# Notes on a nanobody against acyl carrier protein

One serine sets this site apart: the residue that carries the phosphopantetheine arm in a working acyl carrier protein. The target here is an acyl carrier protein from the Terrabacteria group, and the binder is a nanobody that reaches the ground around that serine with its three variable loops (CDR1, CDR2 and CDR3). Every structure and every outcome below was computed by a structure prediction model; no assay measured any of it.

Target sequence: MAVYDKIKQLIIDELSVDESKISPNARLVEDLGADSIDAVELIMKVEDEFNVQISDEVLQSIKTVNDLVAYLENNK

Starting binder sequence: QVQLVESGGGSVQAGGSLRLSCAASGSSFSDYIMAWFRQAPGKGREGVAVIGRRARYADAVKGRFTISQDNAKNTLYLQMNSLKPEDTAMYYCAADGGKVLTRDIFISDAYDYWGQGTQVTVSS

Co-folded model of the target and the binder:
């Protein structure tokens, strides 16, 4: 399963959003309805799924679905 | 620009219950992530319960405390059951505007607005 597809599934599971709302440019808070706690919890689930550690600085820079995907593709 | 005022503190025997309230003015709770913190004598301020889209609890209070809010009354609640002497502390209501993401929602640095606190004393 591609990184994007795995991230999309985690978003569906954690935020309970309709699949049709999810796109690479979708913003987690503004477009998908996450609050700040949801965003951090999603990122922590991503860390567990991909066995990575995302620094607190990078965490602040993540705004869209593609921000997560790009990070993971660049940090395998 | 939210003002927070706690009430409902007091003294209770171990095993007892208390319900704390936090009234907000100036802004709606729906604009914030709301939390309860506590500070025991000689200790740092620690998070107890946080409510945004859903409630989260510190391990020490899971199953005993329930955070809730009534947006129509702009009031946050903490129902505290099965109280222990270790729960003795000043309890604070706090609010976060959601501007900085943090991994630890139970640290005081995550919150912008604070009440003055209400004392809870649990005697053995």
């Amino acid at each position: 399963m591609a990184v994007y597809d795995k991230i999309k599934q985690l978003i569906i599971d954690e935020l309970s959003v309709d699949e049709s709302k999810i796109s690479p440019n979708a913003r987690l808070v503004e477009d998908l309805g996450a609050d700040s706690i949801d965003a951090v919890e999603l990122i922590m689930k991503v860390e567990d799924e991909f066995n990575v550690q995302i620094s607190d600085e990078v965490l602040q820079s993540i705004k869209t679905v593609n921000d997560l995907v790009a990070y993971l593709e660049n940090n395998k | 620009q939210v003002q927070l005022v706690e009430s409902g503190g007091g003294s209770v025997q171990a095993g007892g219950s208390l319900r704390l309230s936090c009234a907000a003015s100036g802004s709606s709770f729906s604009d914030y992530i709301m939390a309860w913190f506590r500070q025991a004598p000689g200790k740092g301020r620690e998070g107890v319960a946080v409510i945004g889209r859903r409630a989260r609890y510190a391990d020490a209070v899971k199953g005993r405390f329930t955070i809730s809010q009534d947006n129509a009354k702009n009031t946050l609640y903490l129902q505290m059951n099965s109280l222990k002497p270790e729960d003795t502390a000043m309890y604070y209501c706090a609010a976060d505007g959601g501007k900085v993401l943090t991994r630890d929602i139970f640290i005081s640095d995550a919150y912008d607005y604070w009440g003055q606190g209400t004392q809870v004393t649990v005697s053995s």

## The serine and its surroundings

Numbering is sequential along each chain. The serine is target S36, at the start of a helix that also presents I37, D38, V40, E41, M44 and E47. Acidic residues dominate, with greasy patches at I37, V40 and L59.

In the starting model, binder R53, R54 and R56 (CDR2) formed salt bridges with target D38 and E41. I33 (CDR1) packed against D35 and I37. In CDR3, L101 covered S36, V40 and L59, I105 met I37, and R103 paired with E47 and D56. This design was the first baseline.

## CDR1 and CDR2 beside D35, I37 and D38

I33S + R53K + R56Y was predicted to leave the nanobody a weaker binder, so the baseline stayed. I33 had packed on D35 and I37, R53 had bridged D38, and R56 had bridged D38 and E41. The model gave no trustworthy placement for the new side chains. A likely reason is that serine offered I37 less greasy surface and tyrosine gave up a positive charge, but the three swaps cannot be separated.

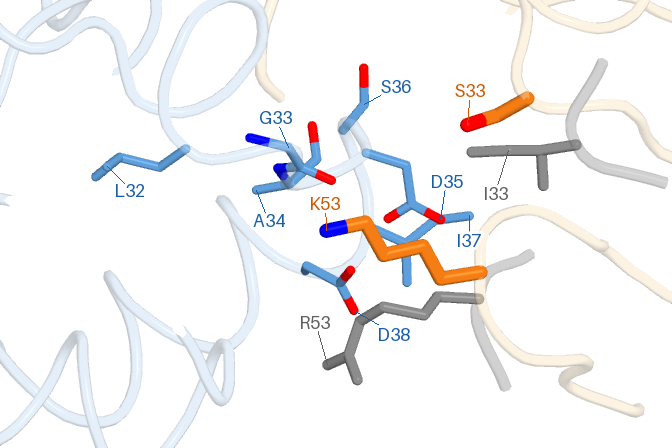
Close-up of R53K and I33S beside target D35, I37 and D38, with old side chains gray, new ones orange and target residues blue. Only one of the repeated predictions is pictured each time, with dashes for its possible hydrogen bonds; the text goes by what most predictions agree on, which may be fewer bonds.

The I33L + R54K + I105V variant was a drop, predicted to bind the target worse. I33 and I105 had both packed on I37, while R54 had bridged E41. All three swaps kept the general character of the side chain, yet the new contacts could not be placed reliably. The contacts therefore do not explain the loss or show which swap mattered.

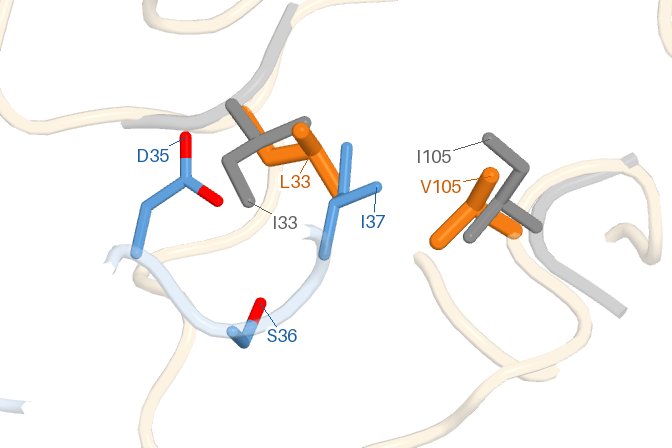
Close-up of I33L and I105V near target D35, S36 and I37, with the variant laid onto the earlier design's pose.

## CDR3 from S36 to D56

With D96E, the predicted complex stayed about as strong as before, and the baseline was kept. D96 had only grazed target S36, and E96 did the same. The swap kept the negative charge and added a little length at the margin of the interface, which probably left little to gain or lose.

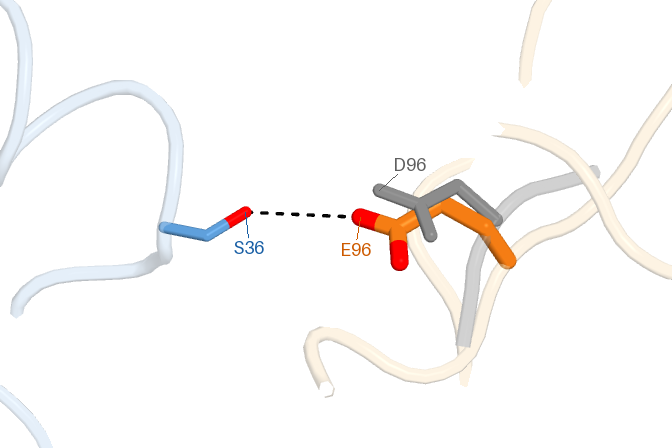
Close-up of D96E beside target S36.

For variant R54E + V100N + R103G, predicted target affinity was far lower than the baseline's. R54 had bridged E41, V100 had brushed Q60, and R103 had bridged E47 and D56, bonded to the backbone of I54 and packed on L59. None of the replacements had a dependable pose. The likeliest reason is charge: E54 would face an acidic target, and G103 has no side chain to pair with one. The blame stays shared.

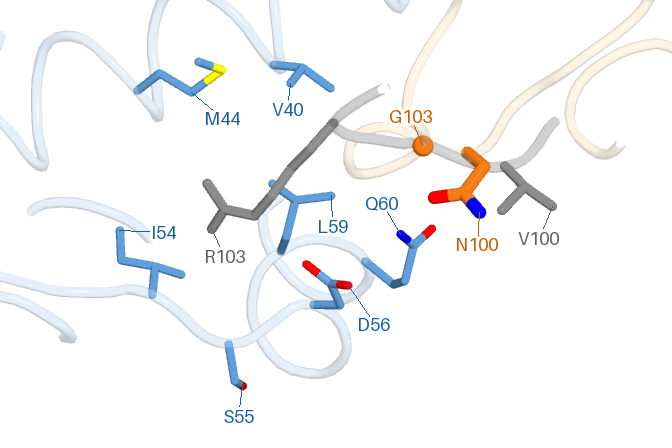
Close-up of R103G and V100N near target E47's neighbors M44, I54, D56, L59 and Q60, with the variant laid onto the earlier design's pose.

R53W + L101H + T102D was predicted to leave a far weaker binder. R53 had bridged D38 and bonded to the backbone of E14; L101 had packed on S36, V40 and L59; T102 had sat at the edge of V40. The new contacts could not be read with confidence. Together the swaps removed a positive charge and added a negative one, a poor match for this acidic surface, though no single swap was isolated.

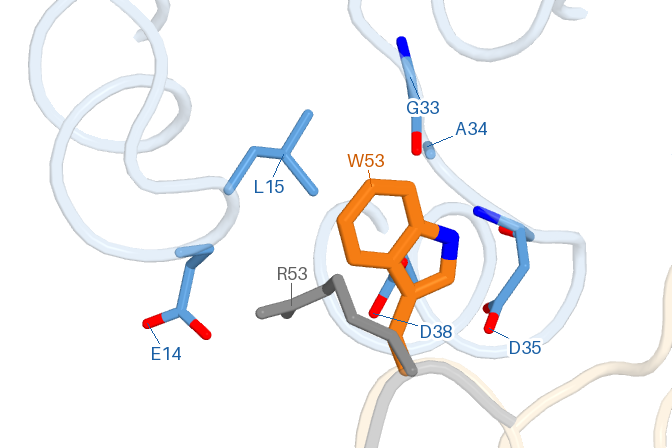
Close-up of R53W near target E14, L15, D35 and D38, with the variant laid onto the earlier design's pose.

The T102S + I105P variant was a keeper, predicted to bind the target better, and it became the new baseline. S102 still only grazed V40, and P105 still packed on I37. The changes lay elsewhere: R53 packed on D35, R56 bridged D35 and R103 reached M44, while L101 let go of S36 and L59. With contacts both gained and lost, the cause remained unclear.

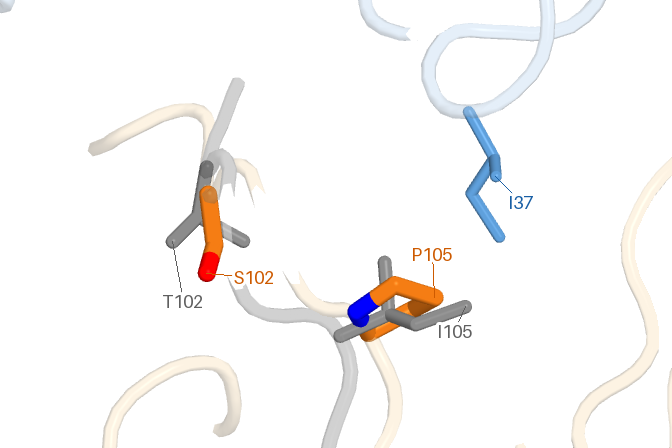
Close-up of I105P and T102S near target I37.

With F29I + A110L, the complex was predicted to hold about as well as before, so neither swap was carried forward. Neither position touched the target steadily before or after. R53 regained its bond to the backbone of E14 and its packing on D38, and L101 returned to S36, but R53 lost its packing on D35 and R56 its bridge there. These shifts may simply have offset one another.

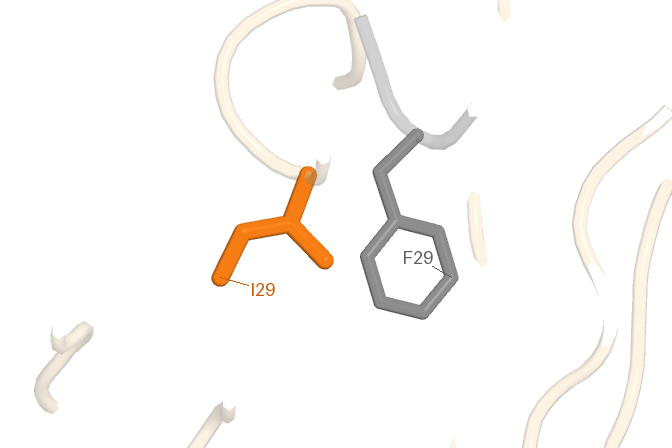
Close-up of F29I, with no target residue close enough to be drawn.

## CDR2 over G33, A34 and D35

Variant V50W + R53H had far lower predicted target affinity than the baseline. V50 had skimmed I37. The R53 side chain had bonded to the backbones of V29, G33 and A34, while its own backbone bonded to D35. No reliable pose emerged for W50 or H53. Tryptophan is much bulkier than valine, and histidine is shorter than arginine and mostly uncharged at neutral pH; either could have contributed.

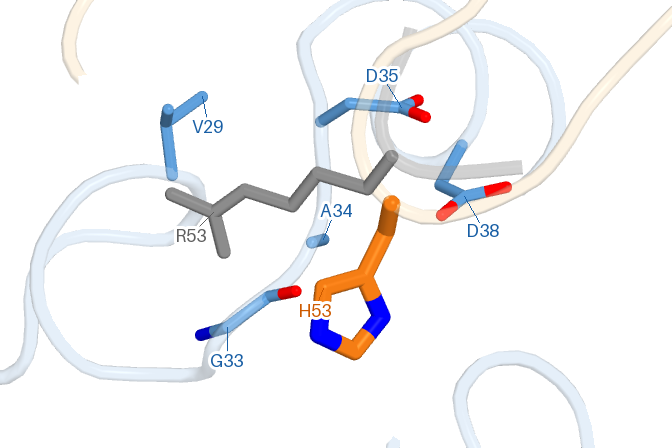
Close-up of R53H near target V29, G33, A34, D35 and D38.

## CDR3 over V40, L59 and Q60

V100T + L101Y + D109E was predicted to leave a stronger binder, and all three swaps were carried forward. L101 had packed on V40 and Q60. Y101 covered S36, A39, V40, L59 and Q60, kept the backbone bond to Q60, and added a side-chain bond to the backbone of I62. T100 still only brushed Q60, and E109 made no steady contact. The larger, aromatic and partly polar tyrosine is the likeliest contributor, though it was not tested alone.

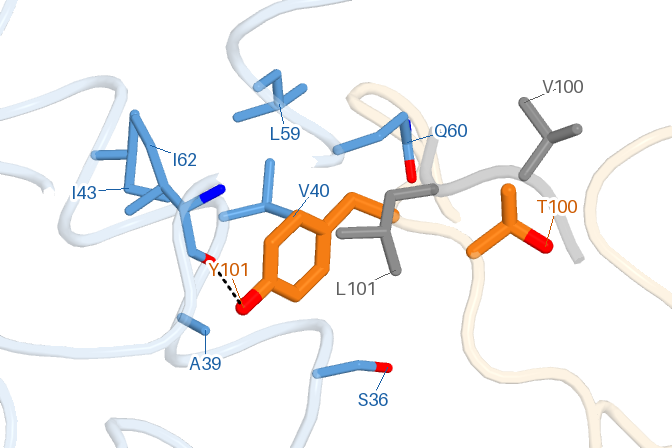
Close-up of L101Y and V100T near target S36, V40, L59, Q60 and I62.

The G97T + I107P + A110L variant was another keeper, predicted to bind the target better; it became the baseline. None of the three positions touched the target steadily before or after. Elsewhere, V50 began packing on I37 as P105 stopped. That exchange hardly explains the gain. Replacing glycine and adding proline generally limit backbone freedom, so a steadier loop is possible but unproven.

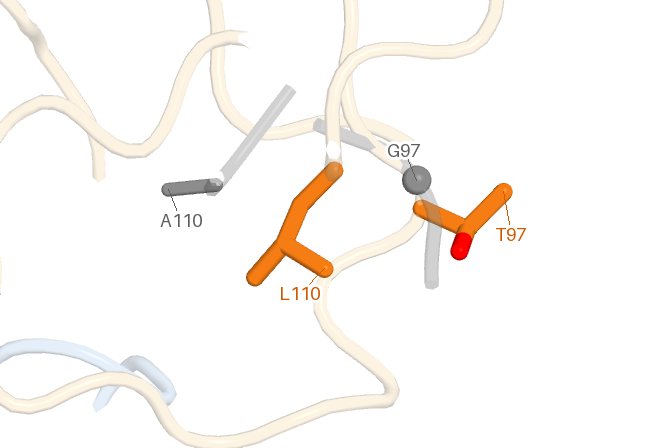
Close-up of G97T and A110L, with no target residue close enough to be drawn.

With Y101F + R103K, the predicted complex weakened greatly, and the baseline stood. Y101 had spread over V40 and L59 and bonded to the backbone of I62; R103 had bridged E47 and D56. The replacements had no dependable pose. Phenylalanine lacks the hydroxyl needed for that side-chain bond, a plausible part of the loss. Lysine kept the charge at 103, but its share is unknown.

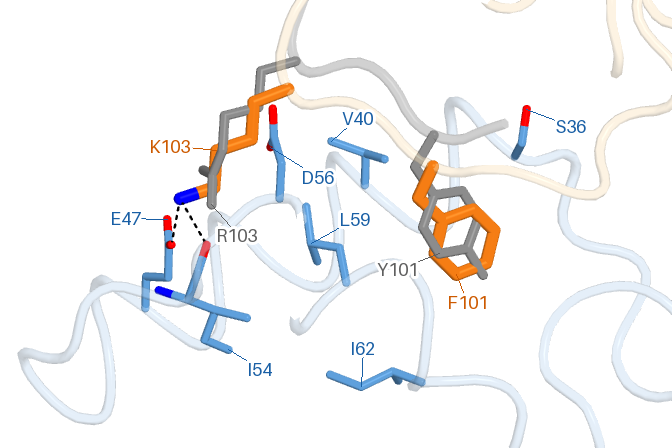
Close-up of Y101F and R103K near target V40, E47, D56, L59 and I62.

Variant F29I + I33N + Y101I had far lower predicted affinity for the target than the baseline. F29 had made no steady contact, I33 had packed on I37, and Y101 had held its broad patch from S36 to I62. The new poses were too uncertain to interpret. Isoleucine has neither an aromatic ring nor a hydroxyl, and asparagine is polar where I33 met a greasy residue, so both changes are suspects.

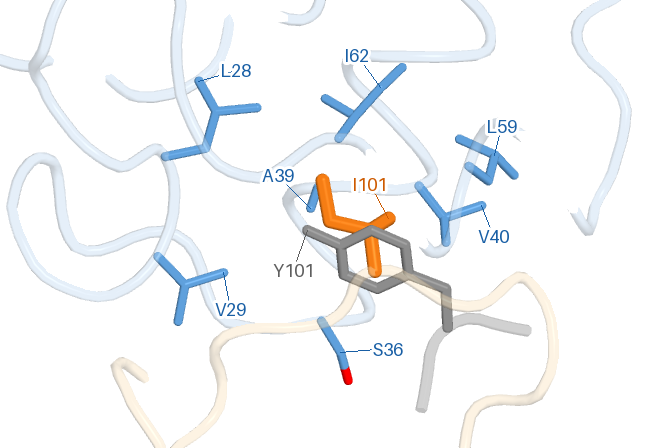
Close-up of Y101I near target S36, A39, V40, L59 and I62.

## Where the loops meet, from S36 to E41

V50M + R53K was predicted to leave a weaker binder, and the baseline was unchanged. M50 still packed on I37, as V50 had. R53 had packed on D38 and bridged it; K53 instead packed on G33, A34 and D35, keeping only the backbone bond to D35. R54 picked up a bridge to D38. The lost arginine bridge is a reasonable suspect, but M50 came with it.

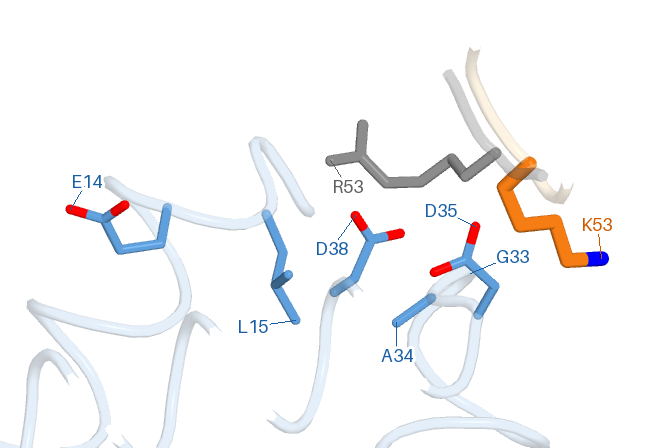
Close-up of R53K near target G33, A34, D35 and D38.

The G98L variant was a keeper, predicted to bind the target better, and it became the baseline. G98 had merely skirted S36. L98 packed on I37 and made a backbone bond to S36, while I33 gave up its own packing on I37. This swap was made alone, so the predicted gain belongs to it; the added greasy surface against I37 probably helped.

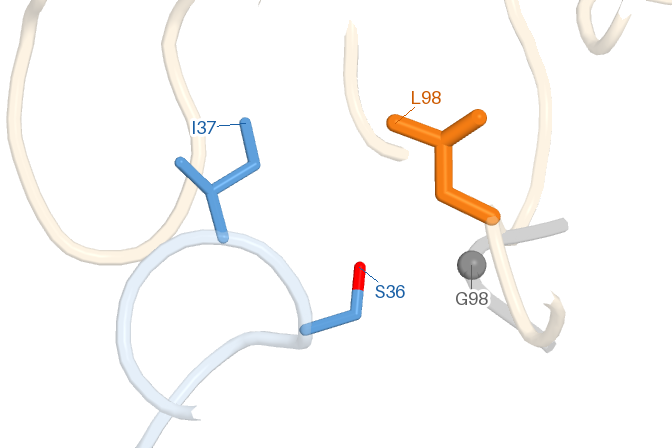
Close-up of G98L beside target S36 and I37.

With G52R + R53N + Y101D, the complex was predicted to weaken severely. G52 had brushed D35, R53 had packed on L15 and bridged D38, and Y101 had held its patch around V40 and L59. None of the new side chains could be placed with confidence. D101 would bring a negative charge to an acidic target in place of an aromatic ring, and N53 would lose a positive one. R52 added a charge, but its own effect is hidden.

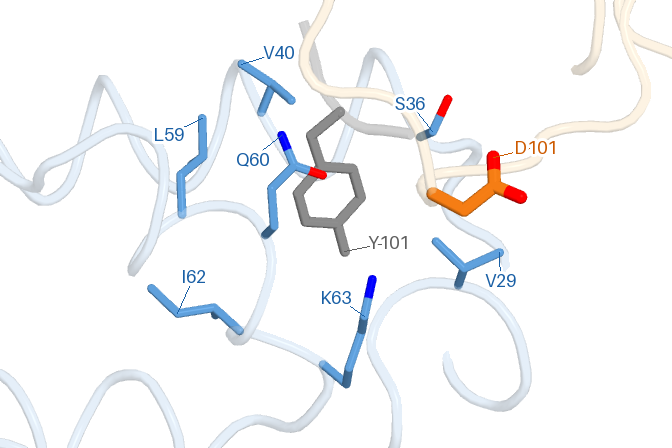
Close-up of Y101D near target S36, V40, L59, Q60 and I62, with the variant laid onto the earlier design's pose.

For variant R54H, predicted target affinity was lower than the baseline's. R54 had bridged E41; H54 only grazed D35 and D38, and R53 moved its packing from D38 to G33. As a lone swap, this tied the loss to position 54. Histidine's weaker positive charge at neutral pH is the likely reason.

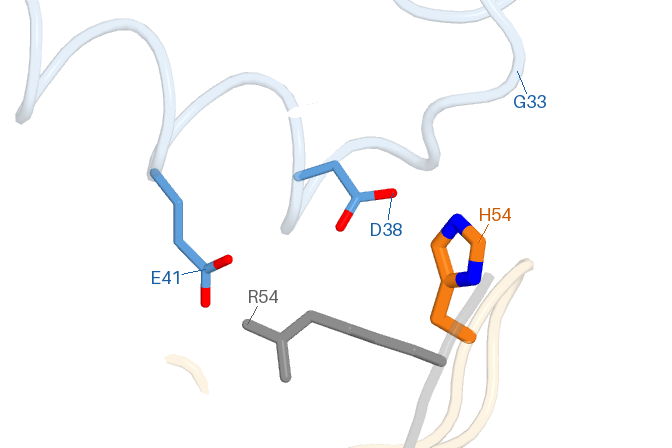
Close-up of R54H near target G33, D38 and E41.

## The final complex

The G98L variant was therefore the overall best. It differed from the start at nine positions, all in CDR3, and was predicted to bind far better, with moderate confidence in its interface.

Final binder sequence: QVQLVESGGGSVQAGGSLRLSCAASGSSFSDYIMAWFRQAPGKGREGVAVIGRRARYADAVKGRFTISQDNAKNTLYLQMNSLKPEDTAMYYCAADTLKTYSRDPFPSELYDYWGQGTQVTVSS

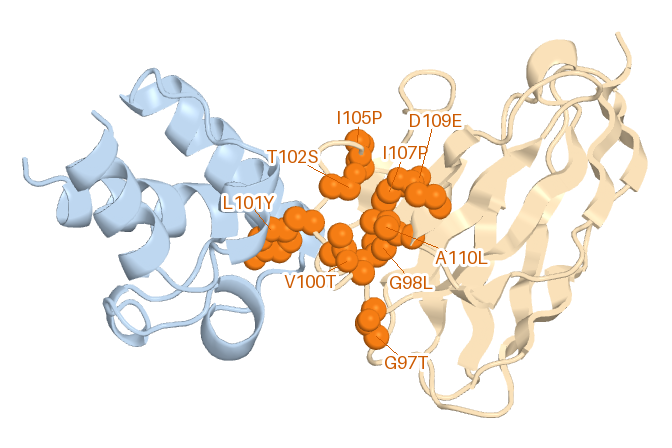
The whole final complex, with the target pale blue, the binder pale orange and the side chains that differ from the start shown as orange spheres.

## What this target wants from a binder

The predictions favor positive charge facing the acidic helix. Arginine at 54, opposite E41, has the clearest support, because histidine alone weakened the predicted binding. Arginine also looks best at 53, near D35 and D38: lysine, histidine, tryptophan and asparagine all appeared in weaker variants, though always with other swaps. R56 and R103 fit the same pattern on thinner, shared evidence.

At 101, tyrosine is favored over V40, L59 and Q60. It arrived in an improved variant, and phenylalanine, isoleucine and aspartate each appeared in much weaker ones, again in company. Around I37, greasy side chains suit the site. L98 is the one gain credited to a single swap, while I33 and V50 are best left alone, since every variant that changed them was predicted to be weaker.

What to avoid is new negative charge: R54E, T102D and Y101D all sat in variants predicted to be far weaker. D96E was harmless, but that position was already acidic and lay at the edge. Swaps away from the contact surface can accompany predicted gains, as G97T + I107P + A110L did, but the contacts do not say why.